A minibinder against a short chain dehydrogenase from Alteromonadaceae

The surface covered by this binder ran across two helices of the target, a short chain dehydrogenase from Alteromonadaceae, and along an exposed strand edge. The 66-residue binder met it with two helices, a long connecting loop and a short strand.

Target sequence: MMPEKRLEDLHTRQLQRYFAVNSIIPALWLKHLVSLFEPGQDARLMFLSARVGSIEDNRLGGWYGYRASKAALNMLVKTAQVEYARRVPGVKLMCYHPGTVDTELSRPFSGGMPRNRRFSTEQAAQYLLSELQKPRAENQAVFVDWRGDKVCW

Starting binder: MKEQEKKLKELAKKYFEASGFDPDDPEPLPKKPLTEEEIKELAKKIVKKHKDGIWFFAPNYPIDID

Folding the sequences together gives this model.
Amino acid sequence: MMPEKRLEDLHTRQLQRYFAVNSIIPALWLKHLVSLFEPGQDARLMFLSARVGSIEDNRLGGWYGYRASKAALNMLVKTAQVEYARRVPGVKLMCYHPGTVDTELSRPFSGGMPRNRRFSTEQAAQYLLSELQKPRAENQAVFVDWRGDKVCW
Amino acid sequence: MKEQEKKLKELAKKYFEASGFDPDDPEPLPKKPLTEEEIKELAKKIVKKHKDGIWFFAPNYPIDID
């Protein structure tokens, strides 16, 4: 299945598959986890999102199903954190971008840009763990990348 | 590193290996995504196994947490 490059590439079944996997499955995780925690329980739940799902940061266009489904994931997580904060305030939610889009495509270059080549699965796992372990005091969902930088929603 | 942290790191590594992870391209969709029933059962196992501080990422396809 190829990402959409233009509007004529949009097809109902491909769009449905993006949303079913990238948006609905995370929503079902949120649904089935919330009632299992005890009120004082401490937890951190990370959802694998993507920078290209940022509405504010979308300048390139394309990849309609992928972008839209990751944006929907972000909204679902952000909305769910409001309910989690009331029901299970010890449970912190986050959206996580495990890598960066090629920085050459769409932004001012302001010096030593991070290497945006693939990093090993060992490195990706370590970055994920490091971000998941960071202290969280606020009951607001966060959207961060592998460096710990905030990503616009 | 706590046992939970080691297991989570190994799980994340396997997940990235299996997903064909590529930070410069859209994440490919899995051929056999999780069903709601699988999510429900995995959720119970995760919460039961990690009573004192649960650190978890939500997968889109089946994983072995045992």

Every structure and binding outcome here came from a model, not from a measurement. Each variant was compared with the parent sequence, meaning the best design up to that point.

Variant 1. Under F to I at position 21, predicted affinity did not move appreciably. This loop phenylalanine had rested on target P98, whereas isoleucine only grazed target L48. The aromatic contact seemed dispensable, but with no gain the parent stayed.

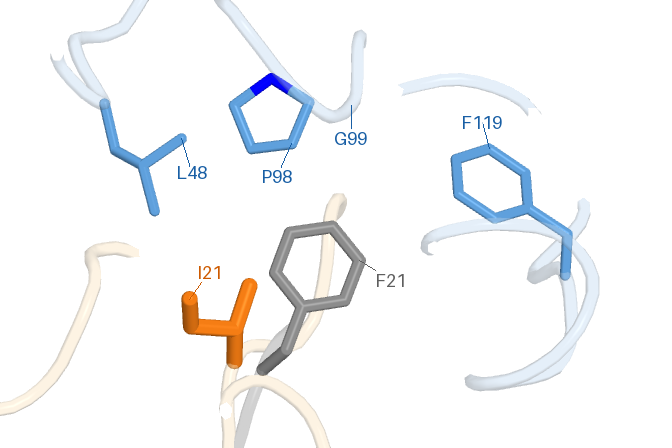
F to I at position 21 near target L48 and P98, with the old side chain gray, the new one orange and target residues blue. Here and below, any dashes link polar atoms that lie close in one sampled model; only those that persist from model to model count as bonds in the text.

Variant 2. L to I at position 42 was expected to leave binding as it was. Both side chains packed against target W29 from the second helix, although nearby binder I46 lost its contact with that ring. The similar hydrophobic residue apparently served as well, and leucine stayed.

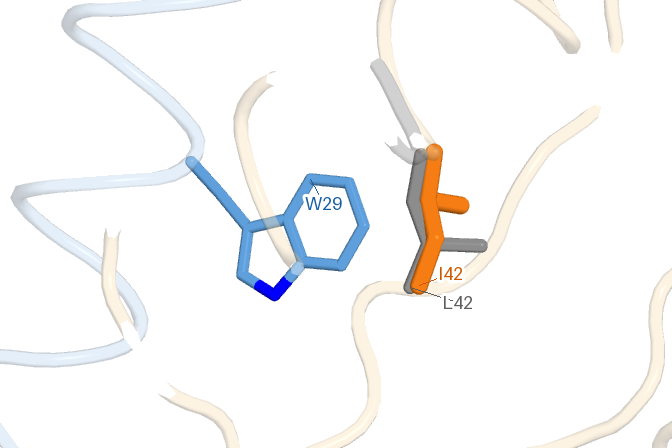
L to I at position 42, beside target W29.

Variant 3. With A to R at position 43, the model looked like a worse binder than the parent. Alanine had nestled against target W29, H32 and L33. Arginine reached target L36 and hydrogen-bonded to the backbone of H32, but left W29 and L33, while binder I39, K44 and V47 each lost packing. The long, charged side chain probably did not fit.

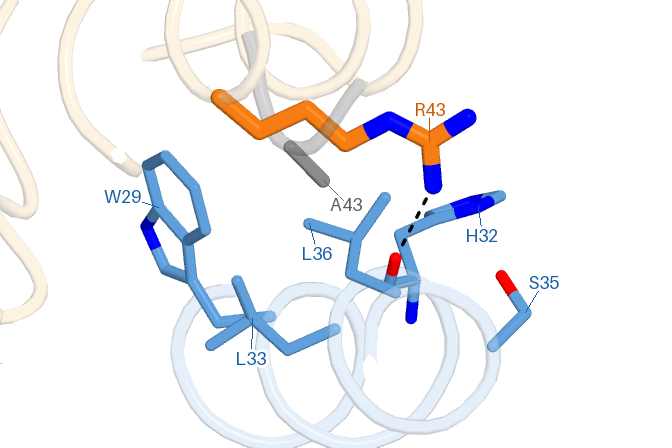
A to R at position 43, with target W29, H32, L33 and L36.

Variant 4. Set against the parent, A to W at position 43 was a weaker binder in the prediction. Tryptophan kept target W29 and L33 and added L36 and F37, yet the same binder neighbors lost packing again. Since both charged and aromatic replacements did this, size was the likely problem. Alanine stayed.

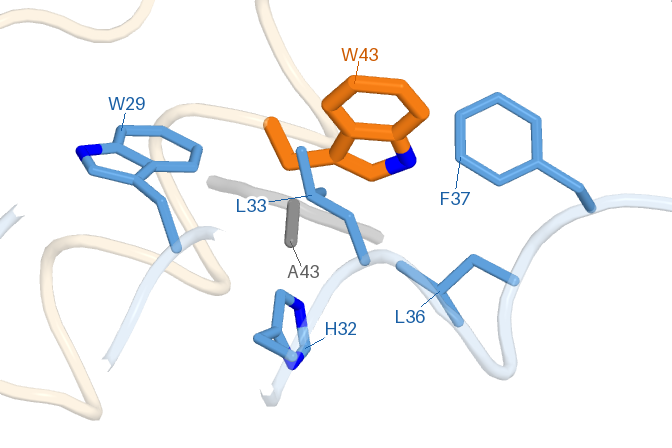
A to W at position 43, among target W29, L33, L36 and F37.

Variant 5. The model flagged F to A at position 16 as probably looser than the parent. From the first helix, phenylalanine had spread over target P98, T121, A124, A125 and L128; alanine reached only T121. A methyl group presumably left this largely nonpolar patch underfilled.

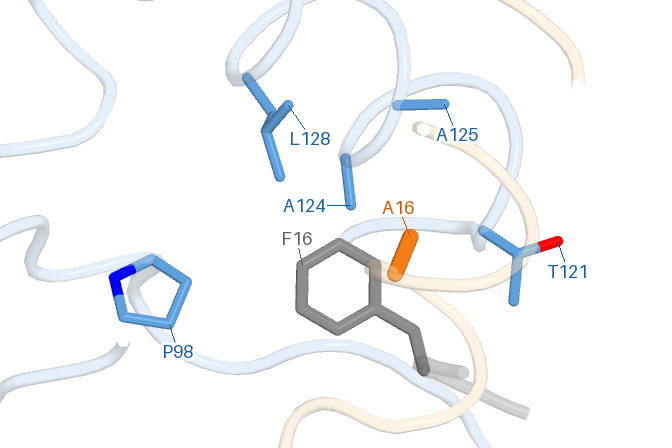
F to A at position 16, facing target P98, T121, A124, A125 and L128.

Variant 6. Under P to K at position 30, predicted affinity moved upward, and this became the parent sequence. The loop proline had touched target V21, but lysine found no lasting partner, and binder F16 and L29 also shed some packing. The contacts did not explain the gain.

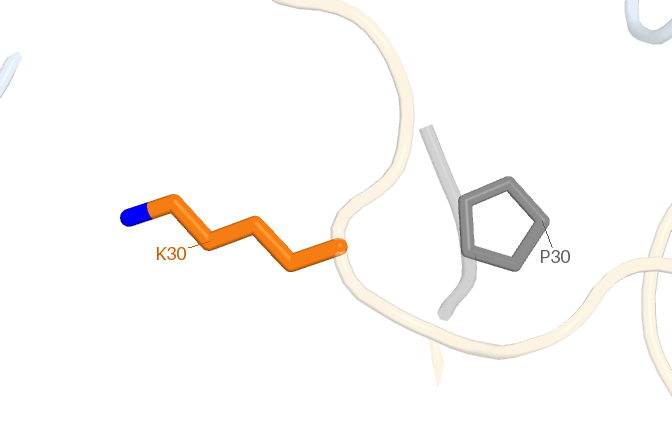
P to K at position 30, with the old binder laid onto the new pose and no target residue close enough to draw.

Variant 7. P to G at position 59 was expected to weaken binding. Proline, just past the strand, had packed on target W29 and hydrogen-bonded to it through the backbone. Glycine merely brushed target I25, and binder I54 and F56 lost packing too. The rigid proline may have held this segment in place, and it was retained.

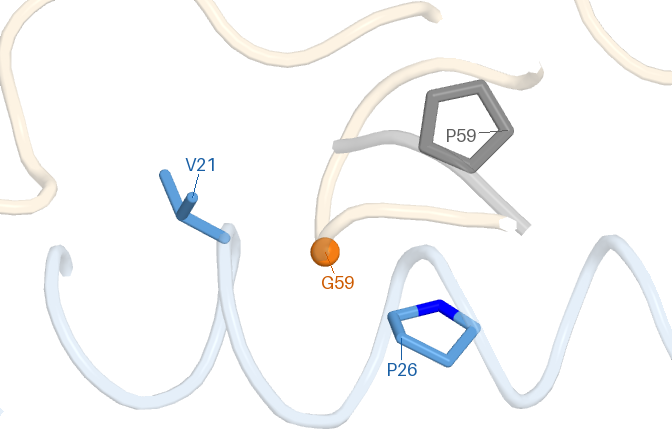
P to G at position 59 near target V21 and P26, with the old binder laid onto the new pose.

Variant 8. With N to S at position 60, the model looked neither better nor worse than the parent. Serine gave up packing on target V21 but kept the hydrogen bond to its backbone and the contact with target I25. A smaller polar group seemed sufficient in this loop; asparagine stayed.

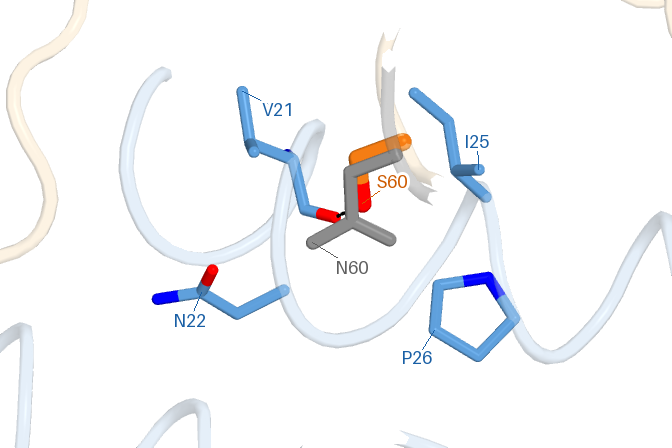
N to S at position 60, beside target V21 and I25.

Variant 9. E to R at position 36 gave a far weaker predicted binder than the parent. In the second helix, glutamate had formed a salt bridge with target K31, hydrogen-bonded to H32, and packed on L28 and H32. The arginine variant could not be placed reliably, so its contacts were unknown. Repulsion from the target lysine was a plausible cause.

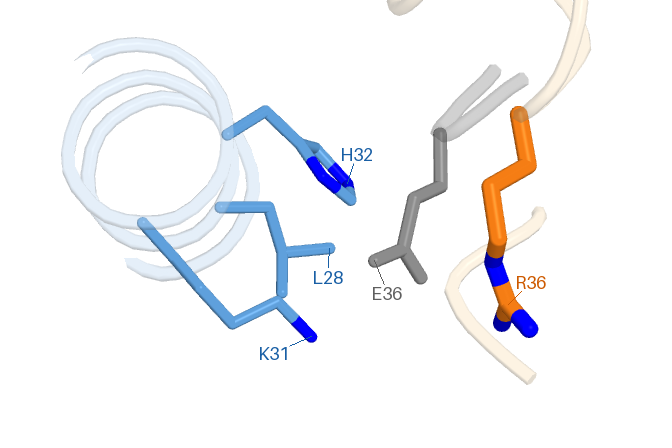
E to R at position 36, with target L28, K31 and H32.

Variant 10. The model flagged A to I at position 12 as probably tighter than the parent. Alanine in the first helix had touched target A125 and L128; isoleucine kept both and reached L129. Binder K13 and I54 also gained packing. The larger hydrophobic group likely filled spare room between the helices, and this became the parent, with K30 carried along.

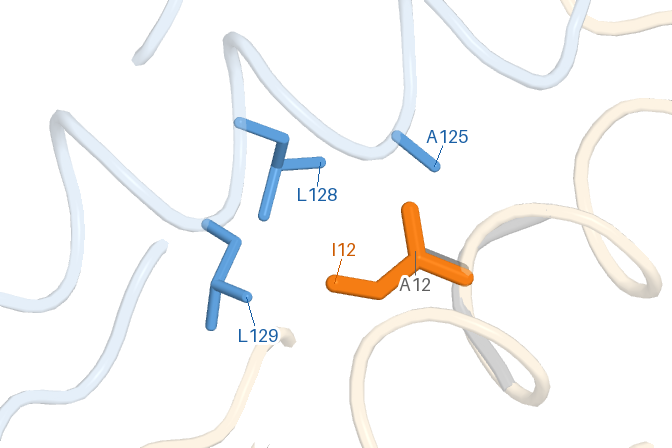
A to I at position 12, against target A125, L128 and L129.

Variant 11. Under W to L at position 55, predicted affinity held about level. On the binder's strand, leucine preserved tryptophan's packing against target R44 and L132 while losing Q133. The large ring appeared unnecessary, though the parent kept it.

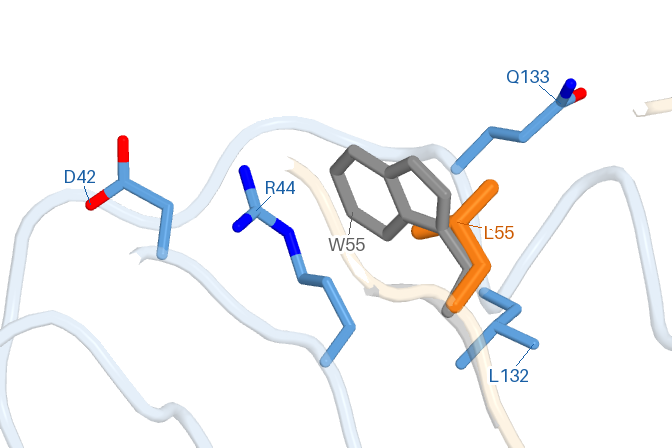
W to L at position 55, near target R44, L132 and Q133.

Variant 12. V to H at position 47 was expected to weaken binding. Like valine, histidine packed on target L36 and F37 from the second helix, and it added hydrogen bonds to Q41 and the L36 backbone. However, binder I54 lost its backbone pairing with target D42, and binder F56 came off target W29. The bulkier, polar ring may have disturbed the adjacent strand.

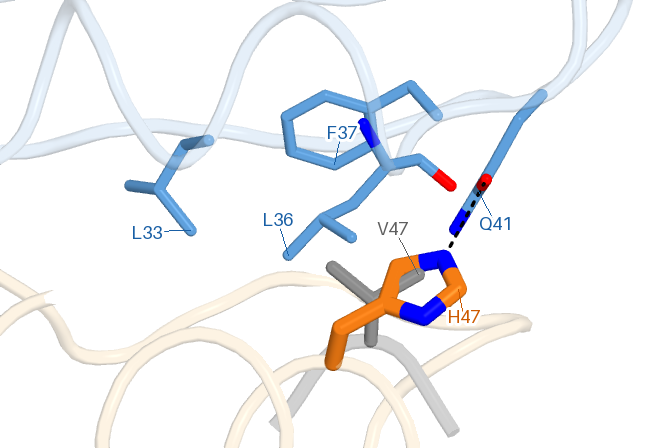
V to H at position 47, with target L36, F37 and Q41.

Variant 13. With I to G at position 54, the model looked about as good a binder as the parent. Side-chain packing on target F37, Q41 and A43 vanished, but the backbone hydrogen bonds to target D42 and R44 survived, and binder F56 picked up F37. This strand position seemed to work mainly through its backbone. Isoleucine stayed.

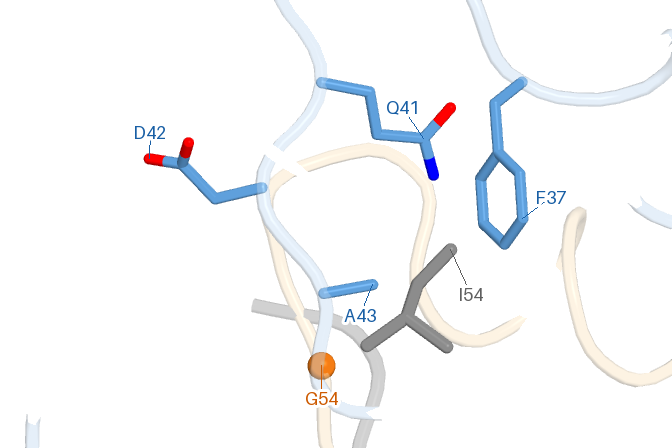
I to G at position 54, alongside target F37, Q41, D42 and A43.

Variant 14. D to N at position 25 was predicted to give a binder equivalent to the parent. Aspartate had scarcely reached target Y66, while asparagine lay against target F109, and binder P26 and P28 lost contacts with target Y18. The loop apparently tolerated losing this charge, but the mutation was not adopted.

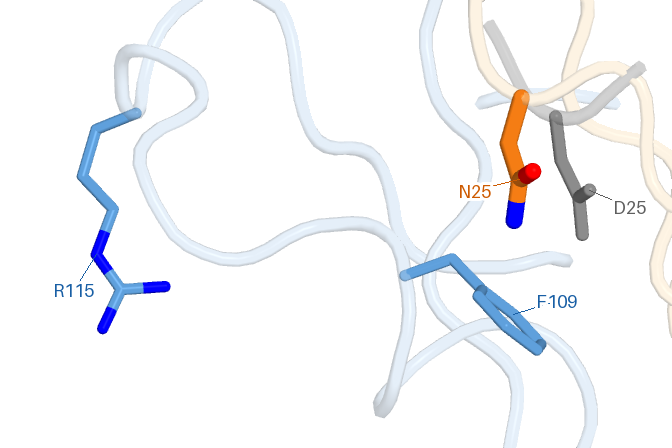
D to N at position 25, near target F109 and R115.

Variant 15. The model flagged L to P at position 42 as probably far looser than the parent. Leucine's packing on target W29 dwindled to a glancing touch, and contacts shifted at binder I39 and A43. Isoleucine had been tolerated here, but proline lacks a backbone amide hydrogen and likely distorted the helix.

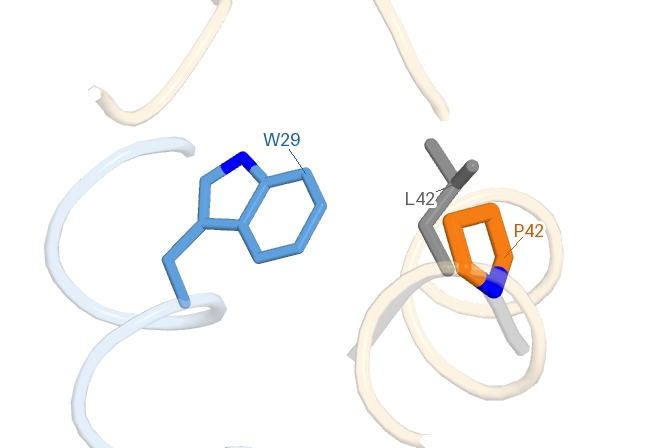
L to P at position 42, next to target W29.

Variant 16. Under K to L at position 31, computed affinity was essentially unchanged. Neither side chain in this binder loop engaged the target consistently, so the added hydrophobic surface presumably had nothing to pack against. Lysine stayed.

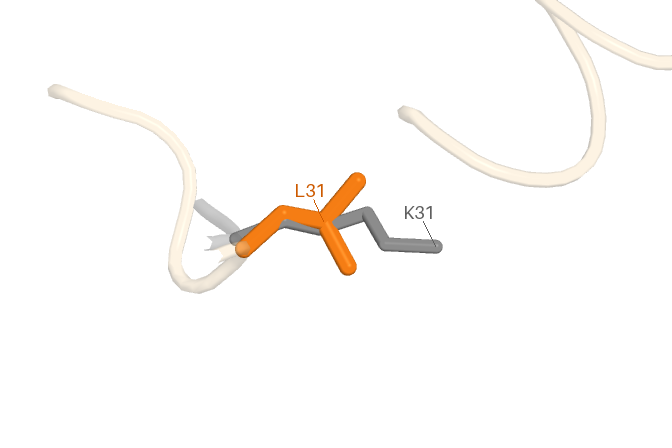
K to L at position 31, with no target residue near enough to draw.

Variant 17. K to E at position 44 was expected to leave binding about the same. Both residues leaned on target L36 from the second helix, and neither formed a salt bridge with the target. That probably explained why this charge reversal was tolerated, unlike the one at position 36. The parent stood.

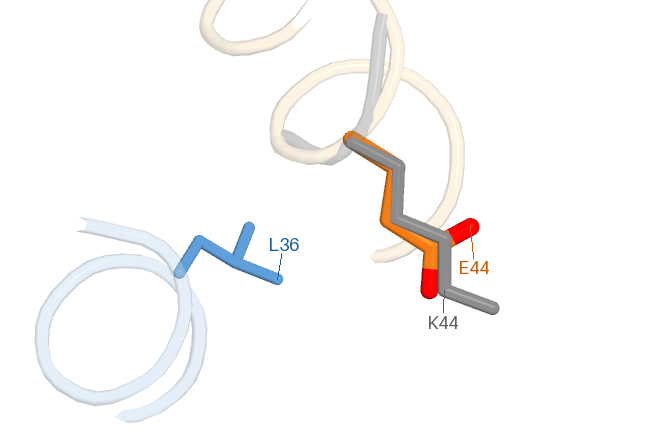
K to E at position 44, beside target L36.

Variant 18. With L to N at position 8, the model looked like a much worse binder than the parent. Leucine in the first helix had packed on target L129, which asparagine hardly touched. Hydrogen bonds from binder E5 to target Q133 and from binder N60 to target V21 also disappeared. A polar amide probably suited this hydrophobic seam poorly.

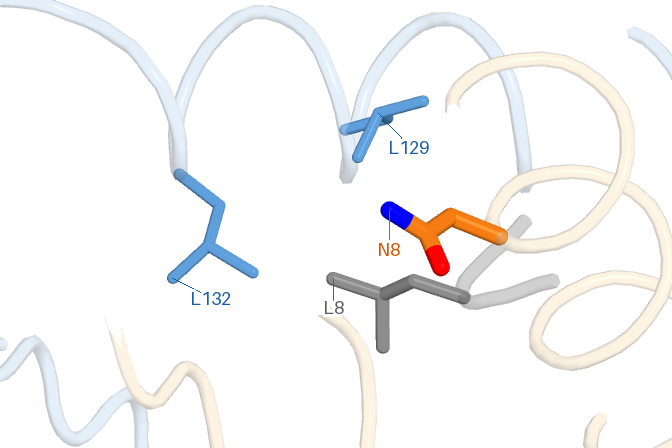
L to N at position 8, near target L129 and L132.

The best design overall was variant 10, carrying P to K at position 30 and A to I at position 12. It was predicted to bind better than the starting design, with a confidently modelled interface.

Final binder: MKEQEKKLKELIKKYFEASGFDPDDPEPLKKKPLTEEEIKELAKKIVKKHKDGIWFFAPNYPIDID

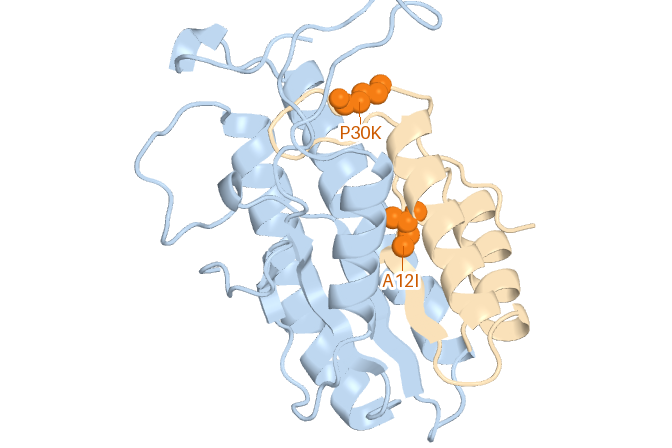
The final complex, with the target pale blue, the binder pale orange and side chains that differ from the start as orange spheres.

So what did this target want? Along the target helix bearing A125, L128 and L129, the predictions favored substantial hydrophobic side chains: binder L8, I12 and F16. On the other helix, they favored an acid at binder position 36 facing target K31, leucine or isoleucine at 42, a small alanine at 43, and a compact, nonpolar valine at 47. Binder P59 was preferred over glycine against target W29, and the strand's backbone pairing with target D42, R44 and M46 appeared worth preserving.

Binder positions 21, 25, 31, 44, 54, 55 and 60 tolerated the substitutions tried, and lysine was favored over proline at 30 for no evident reason. The predictions argued against a polar residue at 8, shrinking 16, a positive charge at 36, proline at 42, and bulk at 43 or 47, even when that bulk brought new contacts.